# Side-chain replacements in a minibinder against a histidine triad nucleotide-binding protein

The starting design is an 80-residue helical minibinder, modelled against a histidine triad nucleotide-binding protein from Alphaproteobacteria.

Target sequence: MYNSDNVFAKILGGQIPCKQVYSNEYALAFCDVNPRAKTHVLVIPRGAYTDIYDFTANAPAELQRGFWDAVRATVDTLGLNGNFRVVANTGAGAGQSVFHFHLHIMSDERFKTDF

Starting design: MKKYKLKISLEDFLKIRKKAQEESGEEKEDGLNDETIFAMLMLLDEHKSPGFDLKEAMKDPDFHPSEFLKEQLKELKENQ

In silico complex, binder last:
């Protein structure tokens, strides 16, 4: 199910550098290499979970809380002033291209789309 | 932005892009999903082109990987 050869696993292992934004024991936040908004940062857990479905089912409670703490801390570090989106894509059909669970934190002056 | 310039032939650049696309499952001829971009950067770093160092580039807040790759392709085509 989880393939450990993915680029986010390599980033966590120190094999690939990233533009780090925030780090704690449970998660790493770094800039997307192909930003889709003025601010586009990813937050990944330090654990082998394919997507949000896998993470919520199988990650220990401490890791899940630490992950959300990292999301909050990342937003604070970025100074987004209460104006941001958090997006999780699950599956190739929904736009997931790296199968290590990650959240997109995105902010722009005015998003062109609402839902 | 102009701090980083590849010294590589267009032919070699396109071979690297194709290899990166195959490794990342990108089906579009000119597609650059996130995994493809990372794979390209790693392959270009291994190519050891003068003027590009991946570790130093990723520390630079003005380095934008997807824009860099697009700009380099454009420049390589213009010099052909």
């Amino acid at each position: 199910m989880y393939n450990s050869d993915n680029v986010f696993a390599k980033i966590l292992g120190g094999q690939i550098p990233c533009k780090q934004v925030y780090s704690n024991e449970y998660a790493l936040a770094f800039c997307d290499v192909n930003p889709r908004a003025k601010t586009h940062v990813l937050v990944i857990p330090r654990g082998a979970y394919t997507d949000i479905y896998d993470f919520t089912a199988n990650a220990p409670a401490e890791l899940q809380r630490g992950f959300w703490d990292a999301v909050r801390a990342t937003v604070d570090t970025l100074g987004l002033n209460g104006n941001f989106r958090v997006v999780a894509n699950t599956g190739a059909g929904a736009g997931q291209s790296v199968f290590h669970f990650h959240l997109h934190i995105m902010s722009d002056e005015r998003f062109k789309t609402d839902f | 932005m102009k701090k980083y310039k590849l010294k590589i032939s267009l032919e070699d650049f396109l071979k690297i892009r194709k290899k990166a696309q195959e490794e990342s499952g990108e089906e579009k001829e000119d597609g650059l999903n996130d995994e493809t971009i990372f794979a390209m950067l790693m392959l270009l770093d291994e190519h050891k082109s003068p003027g590009f160092d991946l570790k130093e580039a990723m520390k630079d807040p003005d380095f934008h990987p997807s824009e860099f790759l697009k700009e380099q392709l454009k420049e390589l085509k213009e010099n052909q």

All structures and outcomes here are computed rather than measured, with each effect judged at a predicted interface.

On the binder's helix 2, F38 rests among target V7, I11, I16 and V33, with D34, E35, I37 and M42 also touching the target. On helix 3, L54 and M58 lie against target P17. The following loop makes backbone hydrogen bonds to target K19, and helix 4 brings P65 and S66 up to target V33 and N34.

Each mutant is made from the baseline, meaning the best design so far, and is compared with it.

## I37H

Q: Could you say whether I37H, on the binder's helix 2, is favourable for binding?

A: It is predicted to be neutral, so the baseline keeps isoleucine. I37 lies against target V33 and N34. The histidine mutant cannot be placed reliably, so the contacts do not explain why a more polar side chain is tolerated.

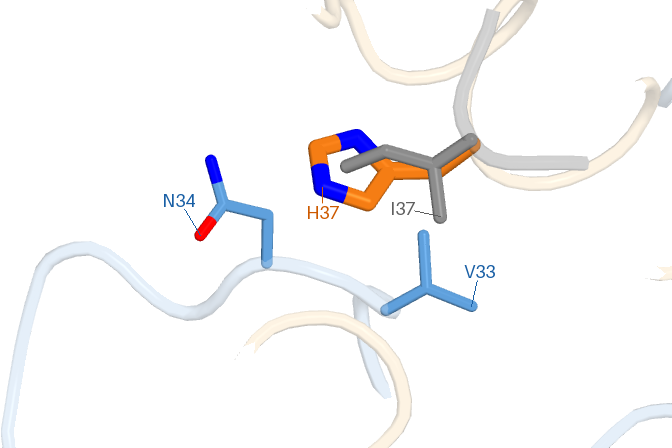
I37H beside target V33 and N34, with the old side chain gray, the new one orange and target residues blue. The close-ups each come from a single predicted structure, whose polar contacts are dashed; only those that persist from model to model count as bonds in the text.

## E35D

Q: Is E35D, also on helix 2, good or bad for binding?

A: Bad, by prediction, and E35 stays. The glutamate touches target V7, while the mutant's position is uncertain. Aspartate has the same charge but is one carbon shorter, so it may lack the reach for that contact.

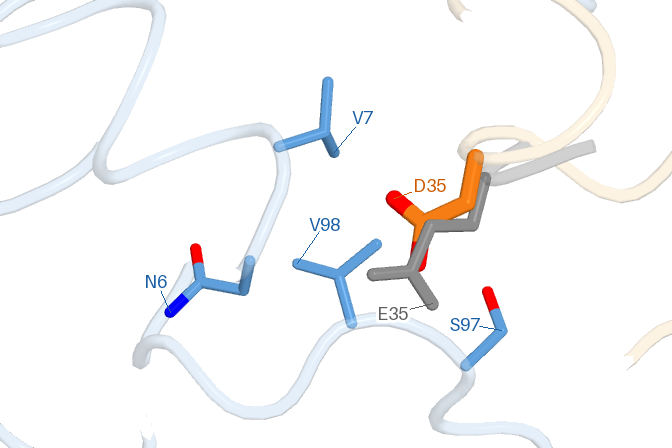
E35D with target N6, V7, S97 and V98.

## E35F and S66F

Q: Do E35F on helix 2 and S66F on helix 4 make this a weaker binder?

A: Yes, it is predicted to be weaker, and neither is kept. In the baseline, E35 meets target V7, and S66 hydrogen-bonds with target V33 and N34. The rings may crowd these sites, but the mutant has no dependable structure and neither replacement can be blamed alone.

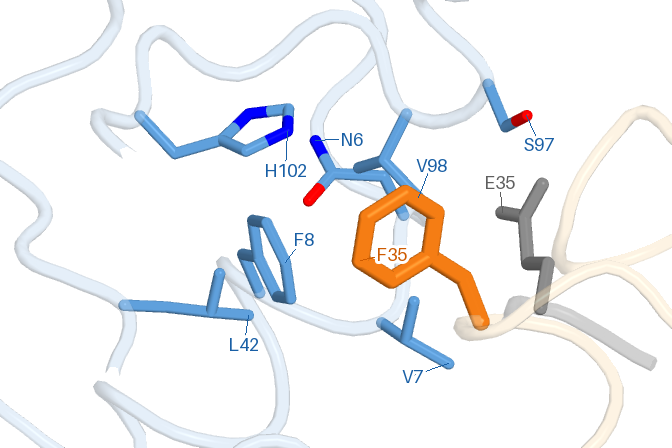
E35F with target N6, V7, F8, L42, S97, V98 and H102.

## E35W

Q: Does binding survive E35W intact?

A: No, predicted binding weakens, and the baseline stands. Whether tryptophan keeps the glutamate's contact with target V7 is unresolved. Since a shorter acid and a large ring both lose, this binder position may prefer a long, flexible side chain.

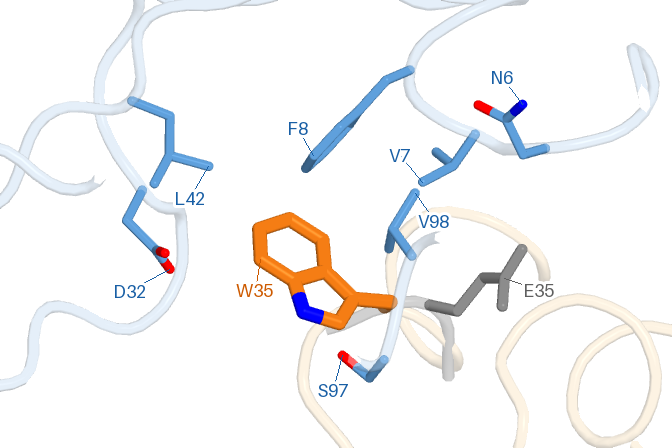
E35W with target N6, V7, F8, D32, L42, S97 and V98.

## M58W and S66H

Q: Can a mutant with M58W on helix 3 and S66H on helix 4 out-bind the baseline?

A: No, it is predicted to fall short and is set aside. Binder M58 lies along target P17 and C18, and S66 sits against target N34. Both replacements add rigid bulk that may fit poorly, though the model cannot place them or separate their effects.

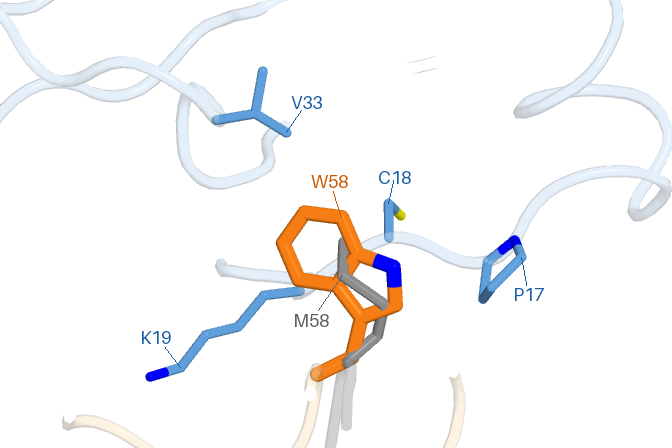
M58W with target P17, C18, K19 and V33.

## I37L and P65V

Q: Would you call I37L on helix 2, together with P65V on helix 4, a favourable change?

A: No, the pair is computed to be unfavourable and is dropped. Both original residues touch target V33. Their replacements are still hydrophobic, which suggests that shape matters at one or both positions, but the new contacts are unknown.

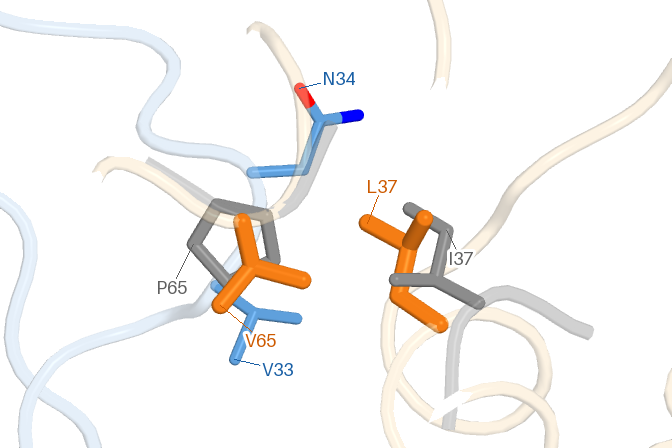
I37L and P65V with target V33 and N34.

## D60F

Q: Good or bad for binding: D60F, in the binder's loop after helix 3?

A: Bad, according to the prediction, so D60 remains. Its hydrogen bond to target K19 uses the backbone, which phenylalanine could also offer. Aspartate may help shape the loop, although there is no trustworthy mutant structure to check this against.

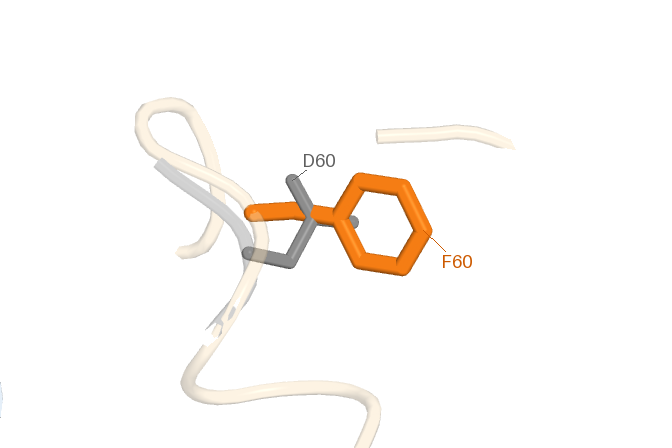
D60F, with no target residue near enough to be drawn.

## P65V

Q: Does P65V on its own weaken the binder?

A: Yes, weaker binding is expected, and proline stays. P65 rests on target V33, and where valine would sit is unclear. Proline restricts the backbone and often suits the start of a helix, so it may hold helix 4 in a useful position.

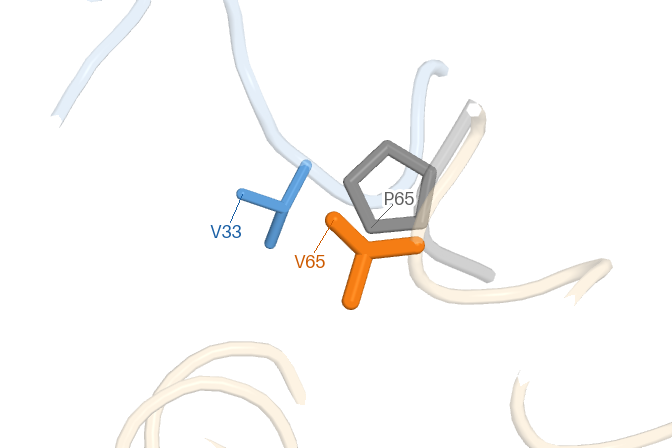
P65V with target V33.

## D34I and K55Y

Q: Does binding come through D34I on helix 2 and K55Y on helix 3 intact?

A: Yes, predicted binding is about the same, and the baseline is unchanged. Binder D34 touches target V33 and lies near the like charge of target D32, while binder K55 only grazes target P17. Removing that repulsion might be expected to help, but with paired replacements and no settled structure, the tie is unexplained.

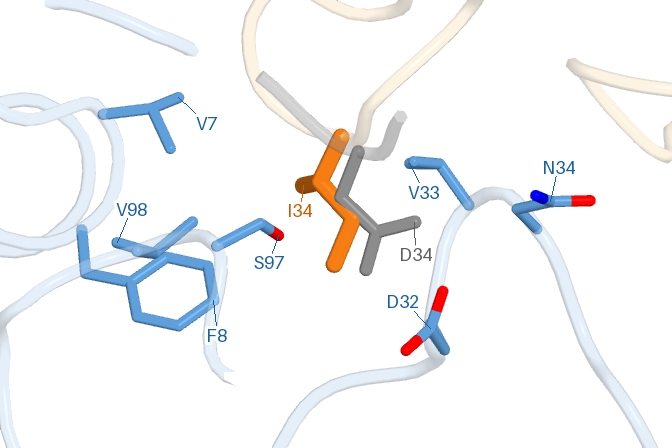
D34I with target V7, F8, D32, V33, N34, S97 and V98.

## M58W

Q: Can the mutant with M58W alone out-bind the baseline?

A: No, it falls short in the prediction, and M58 is retained. Tryptophan is therefore costly even without S66H. Its placement is uncertain, but flexible methionine probably follows the surface of target P17 and C18 better than a broad, flat ring can.

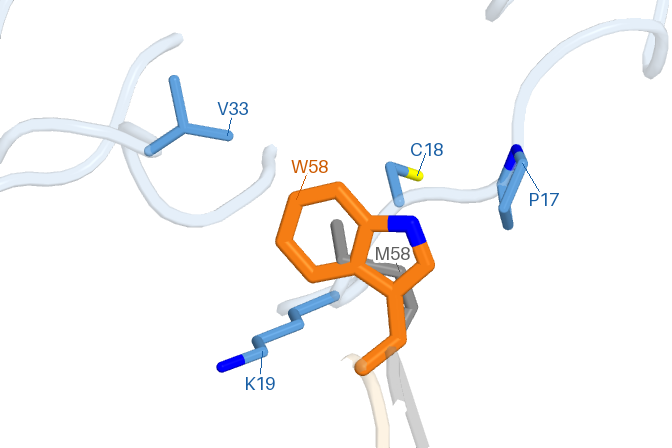
M58W beside target P17, C18, K19 and V33.

## S66A

Q: Could you say whether S66A, on helix 4, is a favourable replacement?

A: Yes, it is predicted to be favourable, and it enters the baseline. Alanine keeps the backbone-to-backbone hydrogen bond with target V33 and still lies against target N34, but gives up serine's hydrogen bond to N34. That bond may not repay the cost of taking a hydroxyl out of water, whereas a methyl group fits without such a cost.

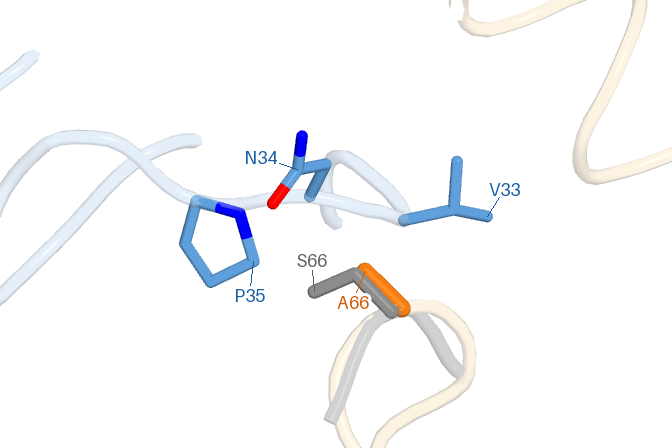
S66A with target V33, N34 and P35.

## A57T

Q: Is A57T, on helix 3, good or bad for binding?

A: Bad, as modelled, so A57 stays. The alanine only brushes target K19, and the mutant cannot be positioned with confidence, so contacts explain little. Threonine suits helices less well than alanine and may disturb the binder itself.

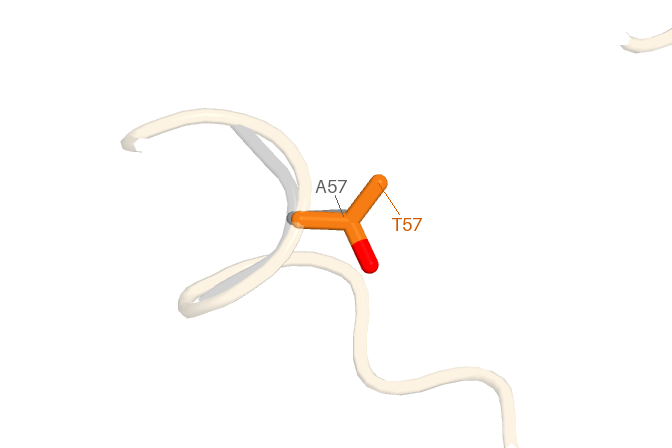
A57T, with no target residue close enough to show.

## F38Y

Q: Might F38Y, on helix 2, make this a weaker binder?

A: It is predicted to be stronger, in fact, and Y38 joins A66 in the baseline. Tyrosine touches target V7, I11, I16 and V33 just as phenylalanine does, so an aromatic ring still covers this hydrophobic patch. The contacts do not reveal what the hydroxyl adds.

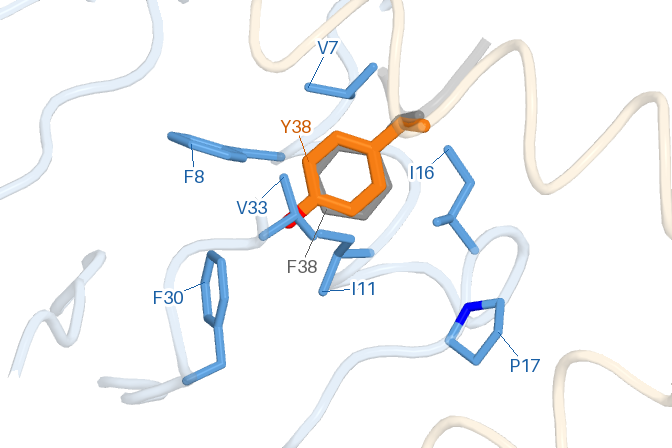
F38Y with target V7, F8, I11, I16, P17, F30 and V33.

## A66R

Q: Does binding survive A66R, on helix 4, intact?

A: No, predicted binding weakens greatly, and A66 is kept. The alanine sits against target N34, with its backbone bonded to that of target V33. No reliable arrangement emerges for arginine, but such a close approach probably leaves little room. That would also fit the losses of the paired mutants carrying S66F and S66H.

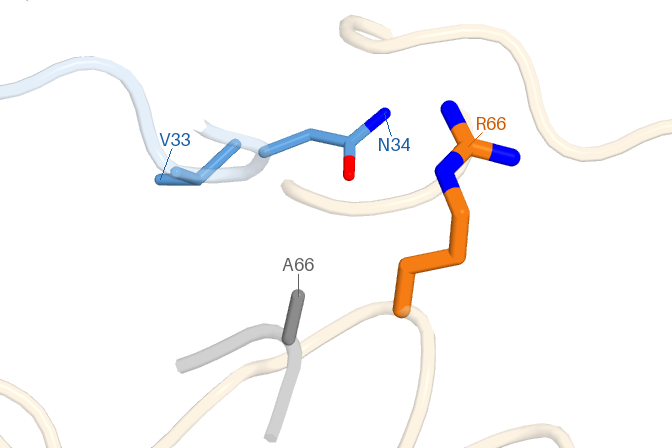
A66R with target V33 and N34.

## D34T

Q: Can the mutant with D34T on helix 2 out-bind the baseline?

A: Yes, it is predicted to, and it becomes the baseline. Threonine exchanges aspartate's contact with target V33 for one with target V98, and removes the negative charge beside target D32. Relief of repulsion is a likely contributor. The tie for D34I with K55Y cautions that losing the charge may not be enough.

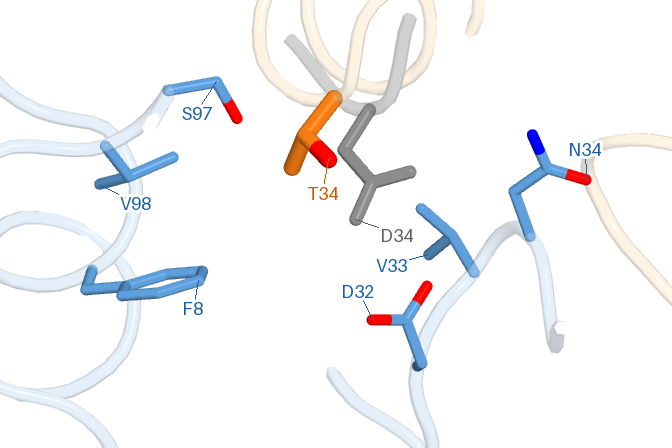
D34T with target F8, D32, V33, N34, S97 and V98.

## T34L

Q: Is T34L, at the same binder position, a favourable change?

A: No, the prediction is unfavourable, and T34 stays. Leucine touches target F8 in place of target V98. Both side chains are uncharged, so threonine's advantage may come from its smaller size or its polar hydroxyl.

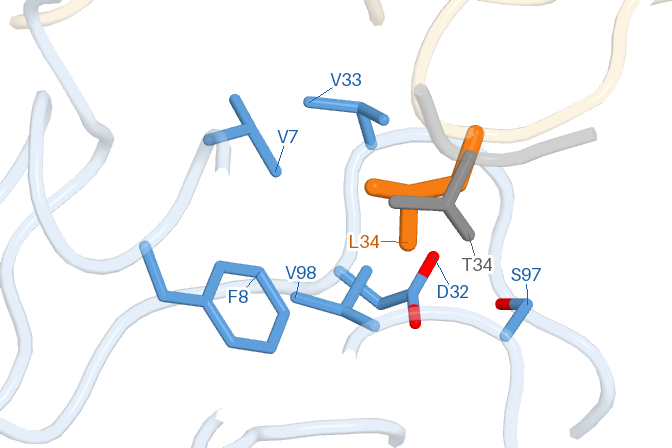
T34L with target V7, F8, D32, V33, S97 and V98.

## K48P and H64I

Q: Good or bad for binding: K48P with H64I, both in binder loops?

A: Good, by prediction, and both are carried forward. H64 has no lasting contact with the target, whereas I64 settles against the nonpolar ring of target P35. Binder P61 also gains a backbone hydrogen bond to target K19. Position 48 makes no consistent contact before or after, though proline might stiffen its loop. Neither replacement is tested alone, so the credit belongs to the pair.

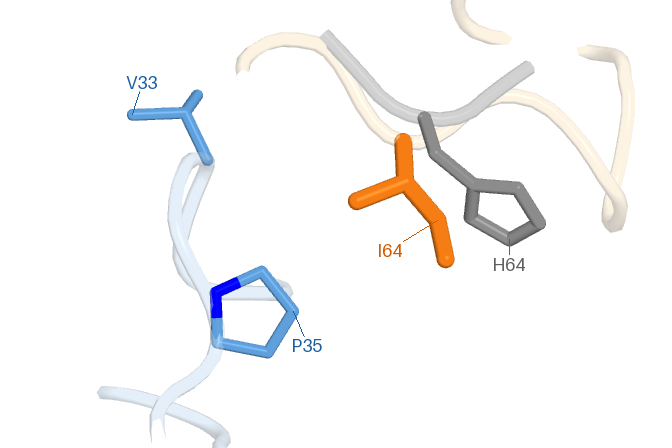
H64I with target V33 and P35.

## P65V beside I64

Q: With isoleucine now next to it, does P65V make this a weaker binder?

A: Yes, it is predicted to be far weaker, and P65 remains. Valine touches target V33 as proline does, but binder M58 loses a contact it has with target K19 in the baseline. This distant effect suggests that proline helps align the whole stretch from helix 3 to helix 4.

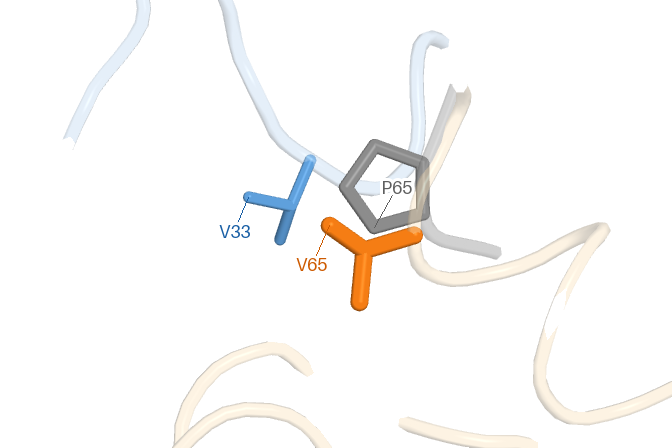
P65V beside target V33.

## D60R and P65I

Q: Does binding stay intact with D60R in the loop and P65I on helix 4?

A: No, computed binding falls sharply, and neither is kept. In the baseline, D60 hydrogen-bonds to target K19 and P65 touches target V33, while the mutant's placement is unresolved. Arginine may repel that lysine, and isoleucine lacks proline's backbone restraint, but their shares of the loss are unknown.

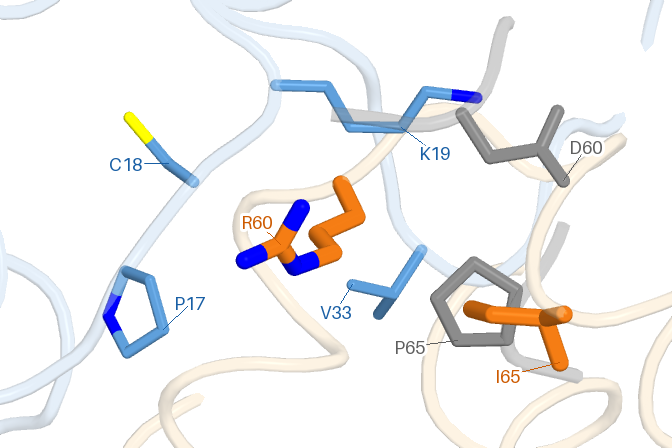
D60R and P65I laid onto the baseline's pose, with target P17, C18, K19 and V33.

## The best design and what the target wants

The best design of the series carries D34T, F38Y, K48P, H64I and S66A. It ranks far above the start in predicted binding, and its interface is modelled with confidence.

Final design: MKKYKLKISLEDFLKIRKKAQEESGEEKEDGLNTETIYAMLMLLDEHPSPGFDLKEAMKDPDFIPAEFLKEQLKELKENQ

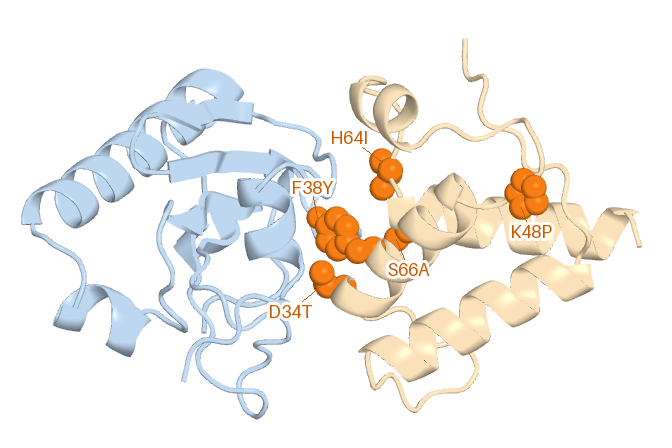
The whole final complex, with the target pale blue, the binder pale orange and the side chains that differ from the start as orange spheres.

On helix 2, the predictions favour an aromatic ring at binder position 38, tyrosine over phenylalanine, against target V7, I11, I16 and V33. They prefer small, uncharged threonine at 34 and long, flexible glutamate at 35, both of which touch target V98 in the final design. Binder I37, M42 and L54 add hydrophobic contact, although histidine ties at 37 and the other two are untested.

Further along the binder, they favour flexible methionine at 58 against target P17, C18 and K19, and a loop whose backbone bonds to K19 through D60, P61 and F63. Isoleucine at 64, against target P35, is favoured in combination with proline at 48. Rigid proline at 65 and small alanine at 66 suit the close approach to target V33 and N34.

The predictions argue against aspartate or leucine at binder position 34, aspartate or tryptophan at 35, threonine at 57, tryptophan at 58 and phenylalanine at 60. The largest predicted losses come in mutants that give up P65 or put arginine at 66.